Interviewer: How does a nanobody grip a helical surface where glutamates, lysines and glutamines are interspersed with nonpolar side chains? That is the problem posed by a DUF3969 domain-containing protein from Psychrobacter.

The target sequence is: MNSNDMIVSTFLIGIIRLLRLGEISIDQAHFLIFCPGALSRIEENNDLKGLAPIITQALELEDILSILGIEKYQQELTQLEQILVKRLTFDGHEFL

The starting nanobody is: EVQLVESGGGLVQAGGSLRLSCVASGIDISSNNMAWYRQPPGNERDWVATIYRSRITYADSVKGRFTVSRDNAKNTLYLQMNSLEPEDTATYYCWDAWNDIWGQGTLVTVSS

The two are predicted to dock like this:
Amino acid sequence: MNSNDMIVSTFLIGIIRLLRLGEISIDQAHFLIFCPGALSRIEENNDLKGLAPIITQALELEDILSILGIEKYQQELTQLEQILVKRLTFDGHEFL
Amino acid sequence: EVQLVESGGGLVQAGGSLRLSCVASGIDISSNNMAWYRQPPGNERDWVATIYRSRITYADSVKGRFTVSRDNAKNTLYLQMNSLEPEDTATYYCWDAWNDIWGQGTLVTVSS
Repeated sequence: MNSNDMIVSTFLIGIIRLLRLGEISIDQAHFLIFCPGALSRIEENNDLKGLAPIITQALELEDILSILGIEKYQQELTQLEQILVKRLTFDGHEFL
Repeated sequence: EVQLVESGGGLVQAGGSLRLSCVASGIDISSNNMAWYRQPPGNERDWVATIYRSRITYADSVKGRFTVSRDNAKNTLYLQMNSLEPEDTATYYCWDAWNDIWGQGTLVTVSS
């Protein structure tokens, strides 16, 4: 994993944590990063396109919250955070 | 036991078509965030396509040539590959992002 992937993955963990805590709204997260334009830029970037499935899932979070409810929404957020943390922890041990 | 098993790879001439399958057992993938990746010989794994709910996205290099679908009754993810080119030669993997599980891969070789 390259440094750009690491930086964006860390940023995404921060956004997901703030969402789980209720400190930002899903609308704010969509404005920042969970939008079709950001997904397109990630898909086109050789360093970042491996994150495409994660962003694809995050784009559905507003619908999940409004249609399926808070419990499913929090479950999705937890799963997304776990995948992102695993990416960083697995590669990060090489630095230490 | 939870596993994903890819199949359908093989040798094909440029311009040809193949359909890859990823059969899941031990889990239900019908609602899961699923993706196809490929690893060209001597290169890193590279994202190909994602399907989650009604949203399907593709890497630029395969748009218009590859199609992802799933058959929930068979608990199977598909990758239809048309107009194959030599640069599509790779081992193709399916990934269940929800459970963080990878298949073993299936080799696709495209000859000119």

Designer: It has to cover nonpolar patches while finding partners for the polar groups it buries. All structures and binding effects here come from computer modelling, and none is measured. Numbering is sequential along each chain, without an antibody scheme.

Interviewer: What happens with T57S/W98K, in the binder's CDR2 and CDR3 loops?

Designer: The pair is expected to enhance affinity and is carried forward. S57 keeps threonine's hydrogen bond to target E43. K98 gives up tryptophan's contacts with target Q75, E76 and Q79 and lies near the target's like-charged K72, while binder R55 gains packing against target E60. These contacts do not readily explain the improvement.

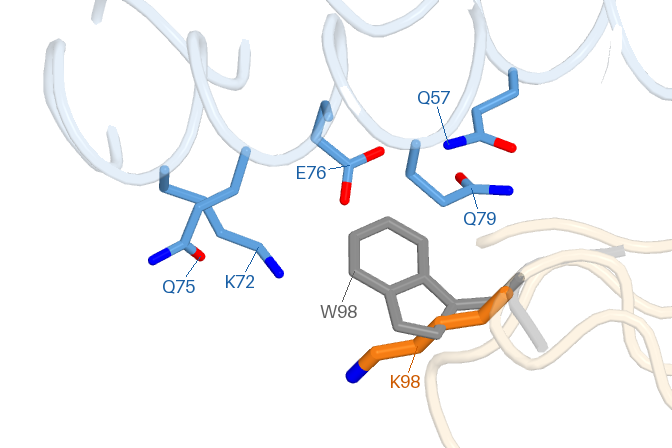
W98K is shown near target K72, Q75, E76 and Q79, with the old side chain gray, the new one orange and target residues blue. These views use one predicted model apiece and draw its polar contacts as dashes; the text follows the consensus of the predictions, so the two can differ.

Interviewer: And N33L, in CDR1?

Designer: That variant is far less likely to bind, by the model. N33 hydrogen-bonds to target Q57 and the backbone of target P53. Leucine's side chain can make neither bond, which may be why no reliable binding arrangement emerges.

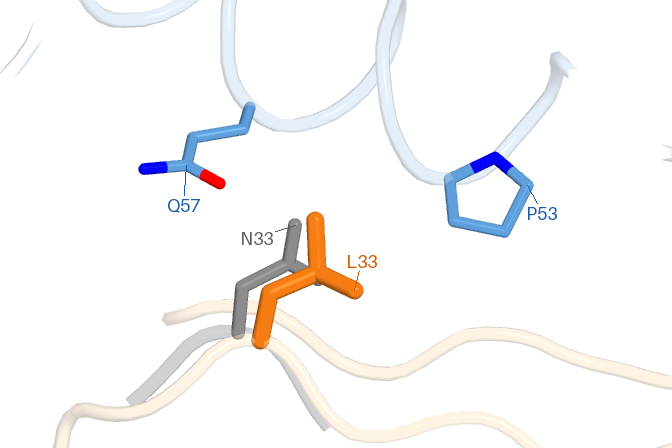
N33L is shown beside target P53 and Q57.

Interviewer: What about R53H, in CDR2?

Designer: It is expected to reduce affinity. R53 lies against target E60 and forms a salt bridge with it, whereas histidine finds no lasting contact. Being shorter and mostly neutral, it probably cannot serve that carboxylate.

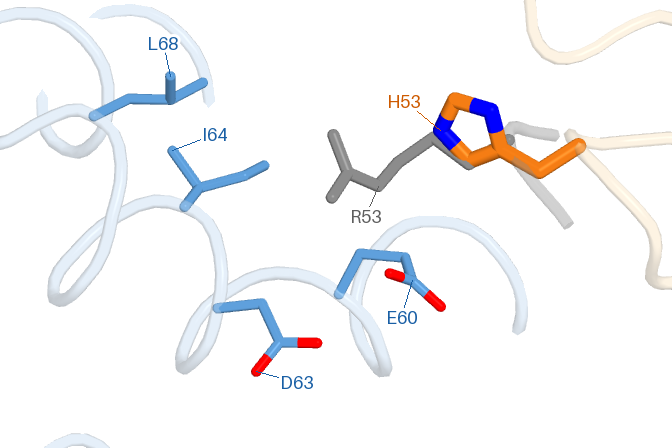
R53H is shown with target E60, D63, I64 and L68.

Interviewer: How does N33D/Y52F fare, across CDR1 and CDR2?

Designer: Predicted affinity falls sharply, and the binder cannot be placed with confidence. Aspartate lacks asparagine's hydrogen-bond donor, and phenylalanine lacks the hydroxyl that Y52 offers to target E76. Either loss could matter.

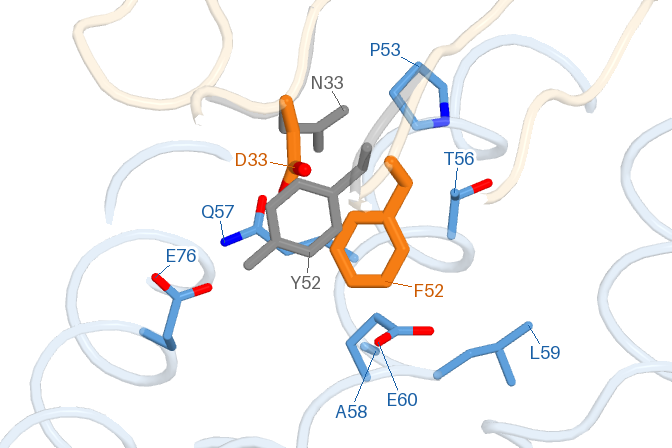
N33D/Y52F is laid onto the earlier design's pose, near target P53, Q57, E60 and E76.

Interviewer: And N33S/T50E, in the same loops?

Designer: Binding is much less likely, by the model, with no dependable pose. Serine may be too short for asparagine's bonds, while glutamate puts a charge where T50 rests against target P53 and T56. Their effects cannot be separated.

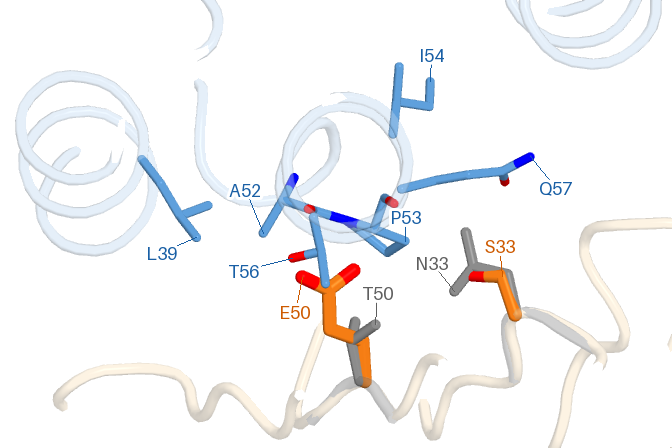
N33S/T50E is overlaid on the earlier pose, beside target P53, T56 and Q57.

Interviewer: What does K98N do in CDR3?

Designer: It is expected to enhance affinity, giving the best design so far. N98 hydrogen-bonds to target Q79 and removes the positive charge near target K72, both plausible benefits. Elsewhere, binder S57 gains a bond to target T56, although framework Y37 loses its contacts with target G50 and P53.

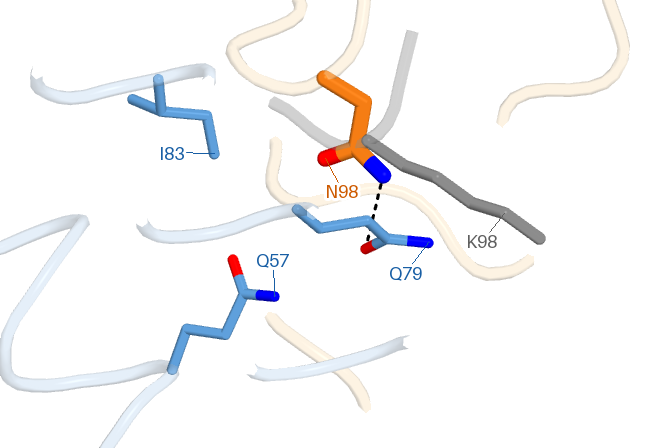
K98N is shown with target Q57, Q79 and I83.

Interviewer: What about S57N/D100E, in CDR2 and CDR3?

Designer: The model makes this variant far less likely to bind. N57 keeps the bond to target T56 and touches target E43, while E100 adds a salt bridge to target K86. However, the binder's framework loses two contacts: K63's salt bridge with target E43 and D60's packing against target E44. Those losses may outweigh the local gains.

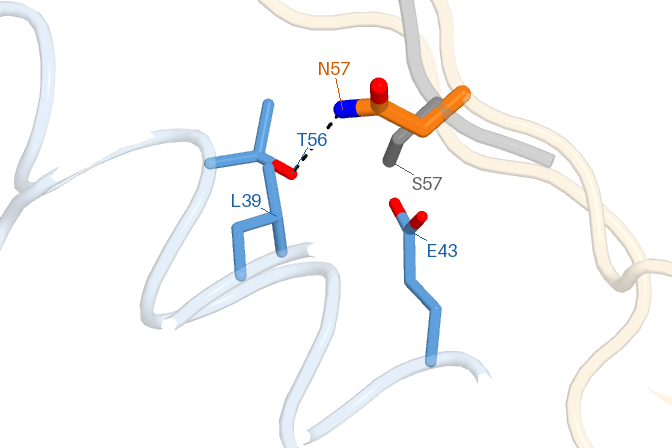
S57N is shown among target L39, E43 and T56.

Interviewer: And R55Q/D100E, again in those loops?

Designer: Reduced affinity is expected. Q55 still lies against target L59 and E60, but a hydrogen bond replaces arginine's salt bridge to that glutamate. E100 touches target K86 as aspartate does. The lost charge pairing is a likely cause, though neither mutation is isolated.

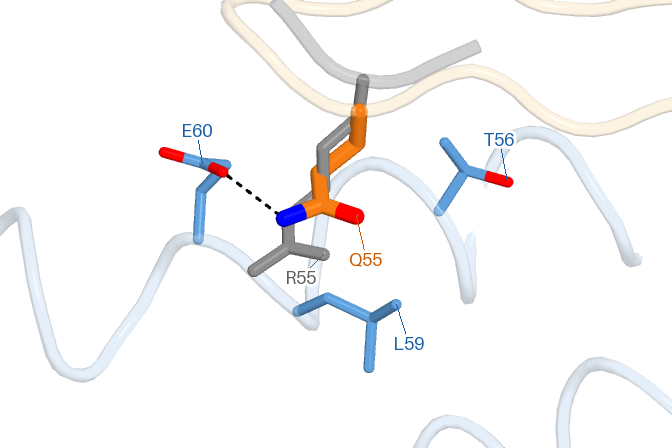
R55Q is shown beside target T56, L59 and E60.

Interviewer: What comes of N33F/N99Y, in CDR1 and CDR3?

Designer: A large drop in affinity is predicted, and no trustworthy pose appears. N99 only grazes target K86, whereas N33 bonds to target P53 and Q57. Losing that amide to a bulky ring is the likelier cause, although Y99 may contribute.

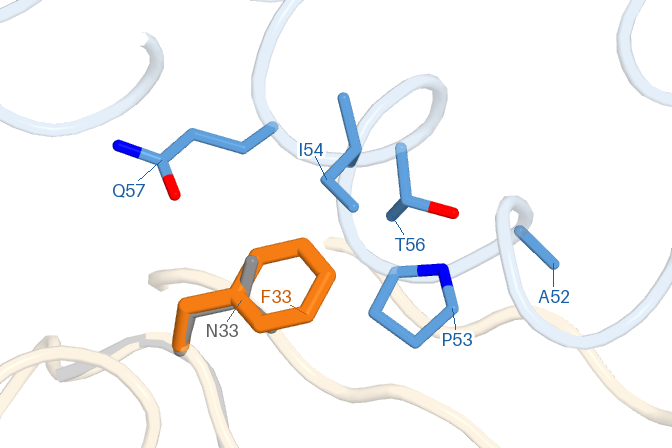
N33F is laid onto the earlier pose, near target P53, T56 and Q57.

Interviewer: And N33Y/S57I, in CDR1 and CDR2?

Designer: This pair is expected to reduce affinity greatly, and the binder sits differently. Y33 meets target I54, I83 and R87, hydrogen-bonding to the arginine, while I57 lies against target K49 and P53. These contacts apparently fail to replace the hydrogen bonds of binder N33 and S57.

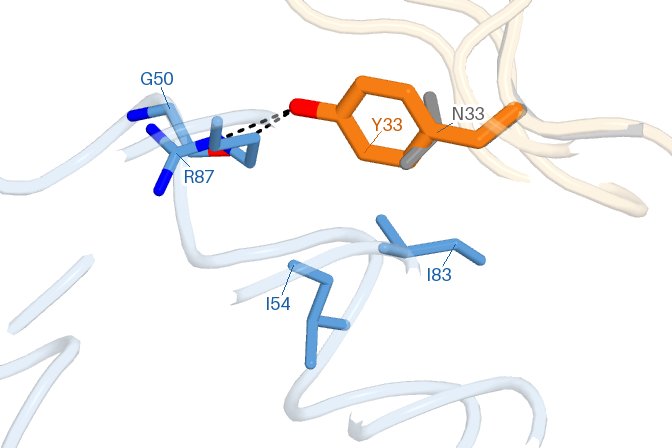
N33Y is shown near target I54, I83 and R87, with the old binder laid onto the new pose.

Interviewer: How about Y58R/N98L, in CDR2 and CDR3?

Designer: It is more likely to bind, by the model, and both mutations are kept. L98 trades the hydrogen bond to target Q79 for packing against target Q79 and I83, plus a backbone hydrogen bond to target Q82. Binder position 58 only skims target E43 before and after. Leucine covering a nonpolar patch is a reasonable explanation, but R58 could also help near this acidic surface.

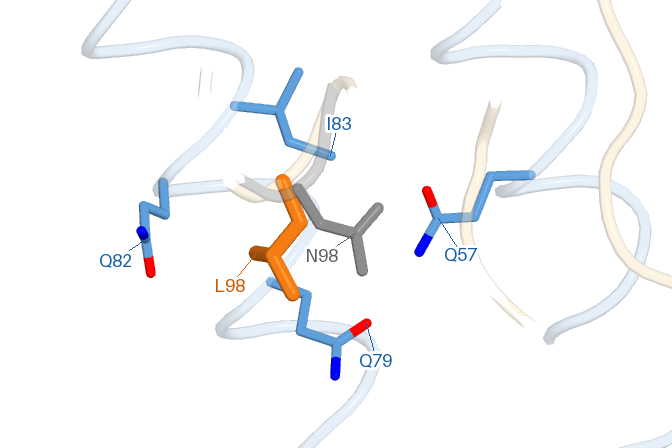
N98L is shown with target Q79, Q82 and I83.

Interviewer: What does N33D do alone on that design?

Designer: It is expected to reduce affinity, and the pose changes. D33 bonds to target Q57 and Q79 and touches target I83, but the bond to the backbone of target P53 is gone. That carbonyl needs a donor, which a charged aspartate side chain cannot supply, and this may drive the shift.

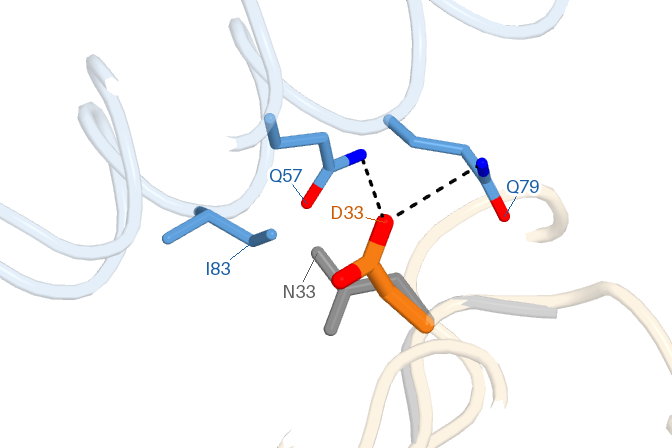
N33D is shown near target Q57, Q79 and I83, with the old binder overlaid on the new pose.

Interviewer: And S57M/A59G, both in CDR2?

Designer: Binding becomes far less likely, by the model. M57 touches target T56 but loses serine's hydrogen bond to it and the contact with target L39. G59 gives up a faint contact with target E43, and neighbouring binder D60 leaves target E44. Extra bulk, a looser backbone or both could be responsible.

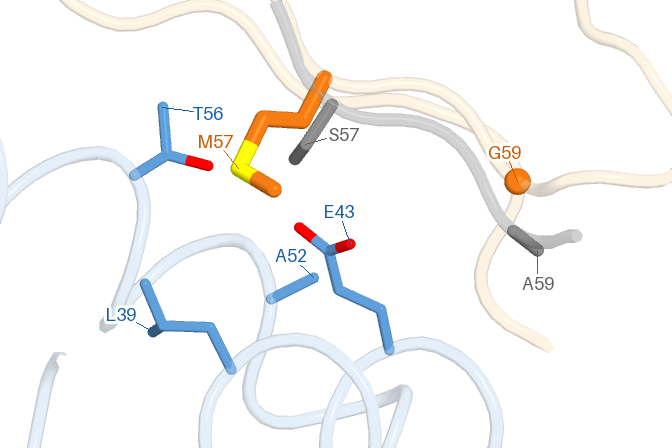
S57M/A59G is shown with target L39, E43, A52 and T56.

Interviewer: What about T50V/N99L, in CDR2 and CDR3?

Designer: Predicted affinity goes down. V50 covers target P53 and T56 as threonine does, and L99 remains at the fringe of target K86, so the local contacts offer little explanation. The effect may be indirect: binder S57 switches from target L39 and T56 to E43, and binder L98 loses target I83.

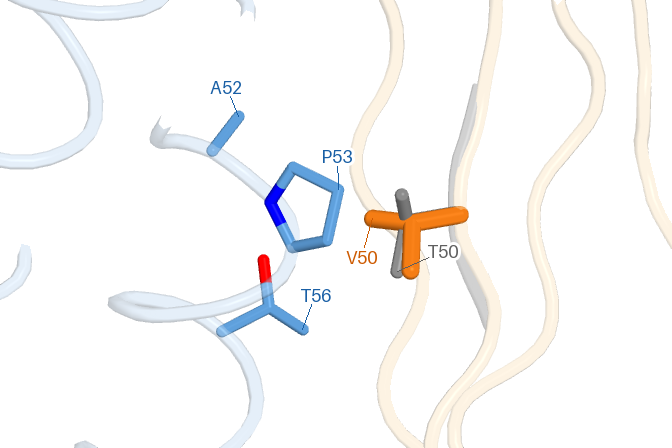
T50V is shown beside target A52, P53 and T56.

Interviewer: How does A97S/L98K fare, within CDR3?

Designer: It is less likely to bind, by the model. A97 and L98 both rest against target I83, whereas S97 hardly reaches it and K98 retains only target Q79. Binder D100 gains a salt bridge to target K86, which seemingly does not repay the lost nonpolar contact.

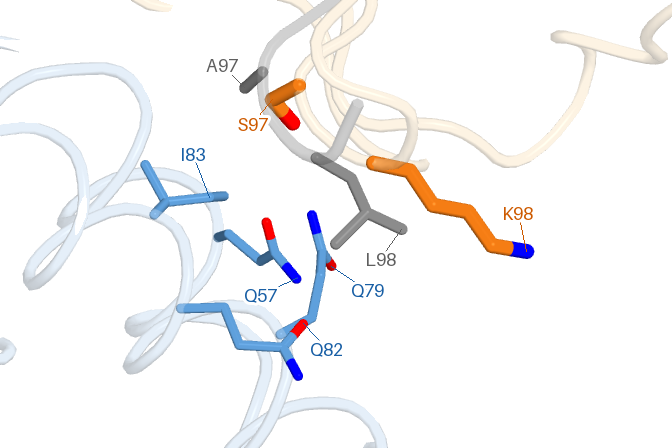
A97S/L98K is shown with target Q79, Q82 and I83.

Interviewer: And Y52F/R53S, within CDR2?

Designer: Much weaker binding is predicted. F52 still lies against target Q57 and E60 but cannot hydrogen-bond to target E76, and S53 loses arginine's salt bridge to target E60. Two carboxylates each lose a partner, which probably accounts for the drop, though the shares are unknown.

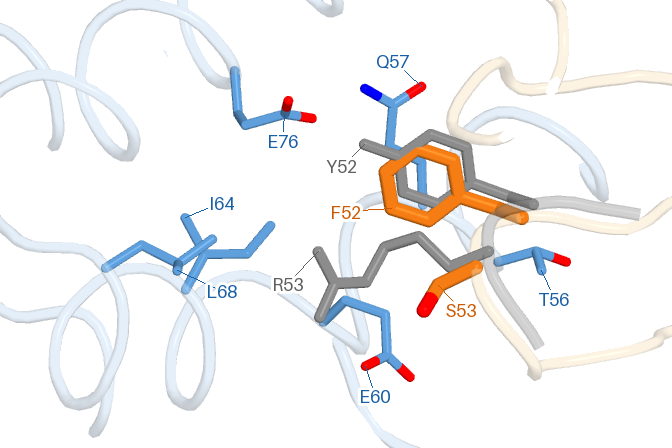
Y52F/R53S is shown near target Q57, E60 and E76.

Interviewer: Which design is best overall?

Designer: The one carrying T57S/Y58R/W98L. By the model, it is far more likely to bind than the start, and its interface is confidently predicted.

Its sequence is: EVQLVESGGGLVQAGGSLRLSCVASGIDISSNNMAWYRQPPGNERDWVATIYRSRISRADSVKGRFTVSRDNAKNTLYLQMNSLEPEDTATYYCWDALNDIWGQGTLVTVSS

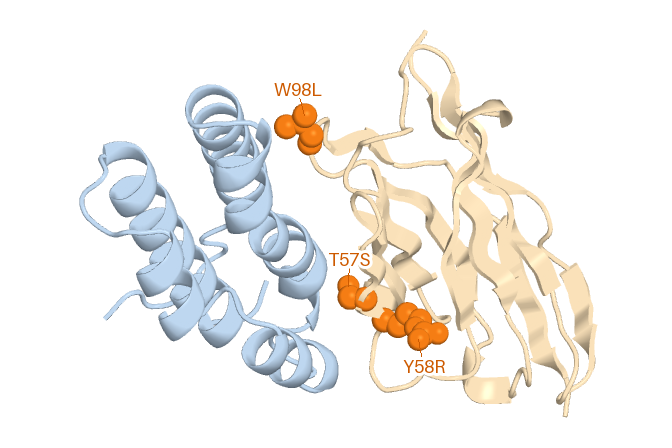
The whole final complex is shown with the target pale blue, the binder pale orange and side chains that differ from the start as orange spheres.

Interviewer: So what does this target want from a binder?

Designer: At the centre, the predictions favor asparagine at binder position 33, bonding to target Q57 and the P53 backbone, with binder W47, T50 and W95 gathered around that proline. They favor arginines at binder 53 and 55 for target E60, and tyrosine at 52 for target E76. Binder 57 suits a small hydroxyl side chain beside target L39 and T56, while nonpolar A97 and L98 cover target I83. The framework adds salt bridges from D46 to target K49 and from K63 to target E43.

The predictions argue against replacing binder N33, removing the glutamates' partners, enlarging S57, or making both 97 and 98 polar, though much of that evidence comes from paired mutations. They also favor judging the whole interface, since a new salt bridge can accompany lower predicted affinity when established contacts slip.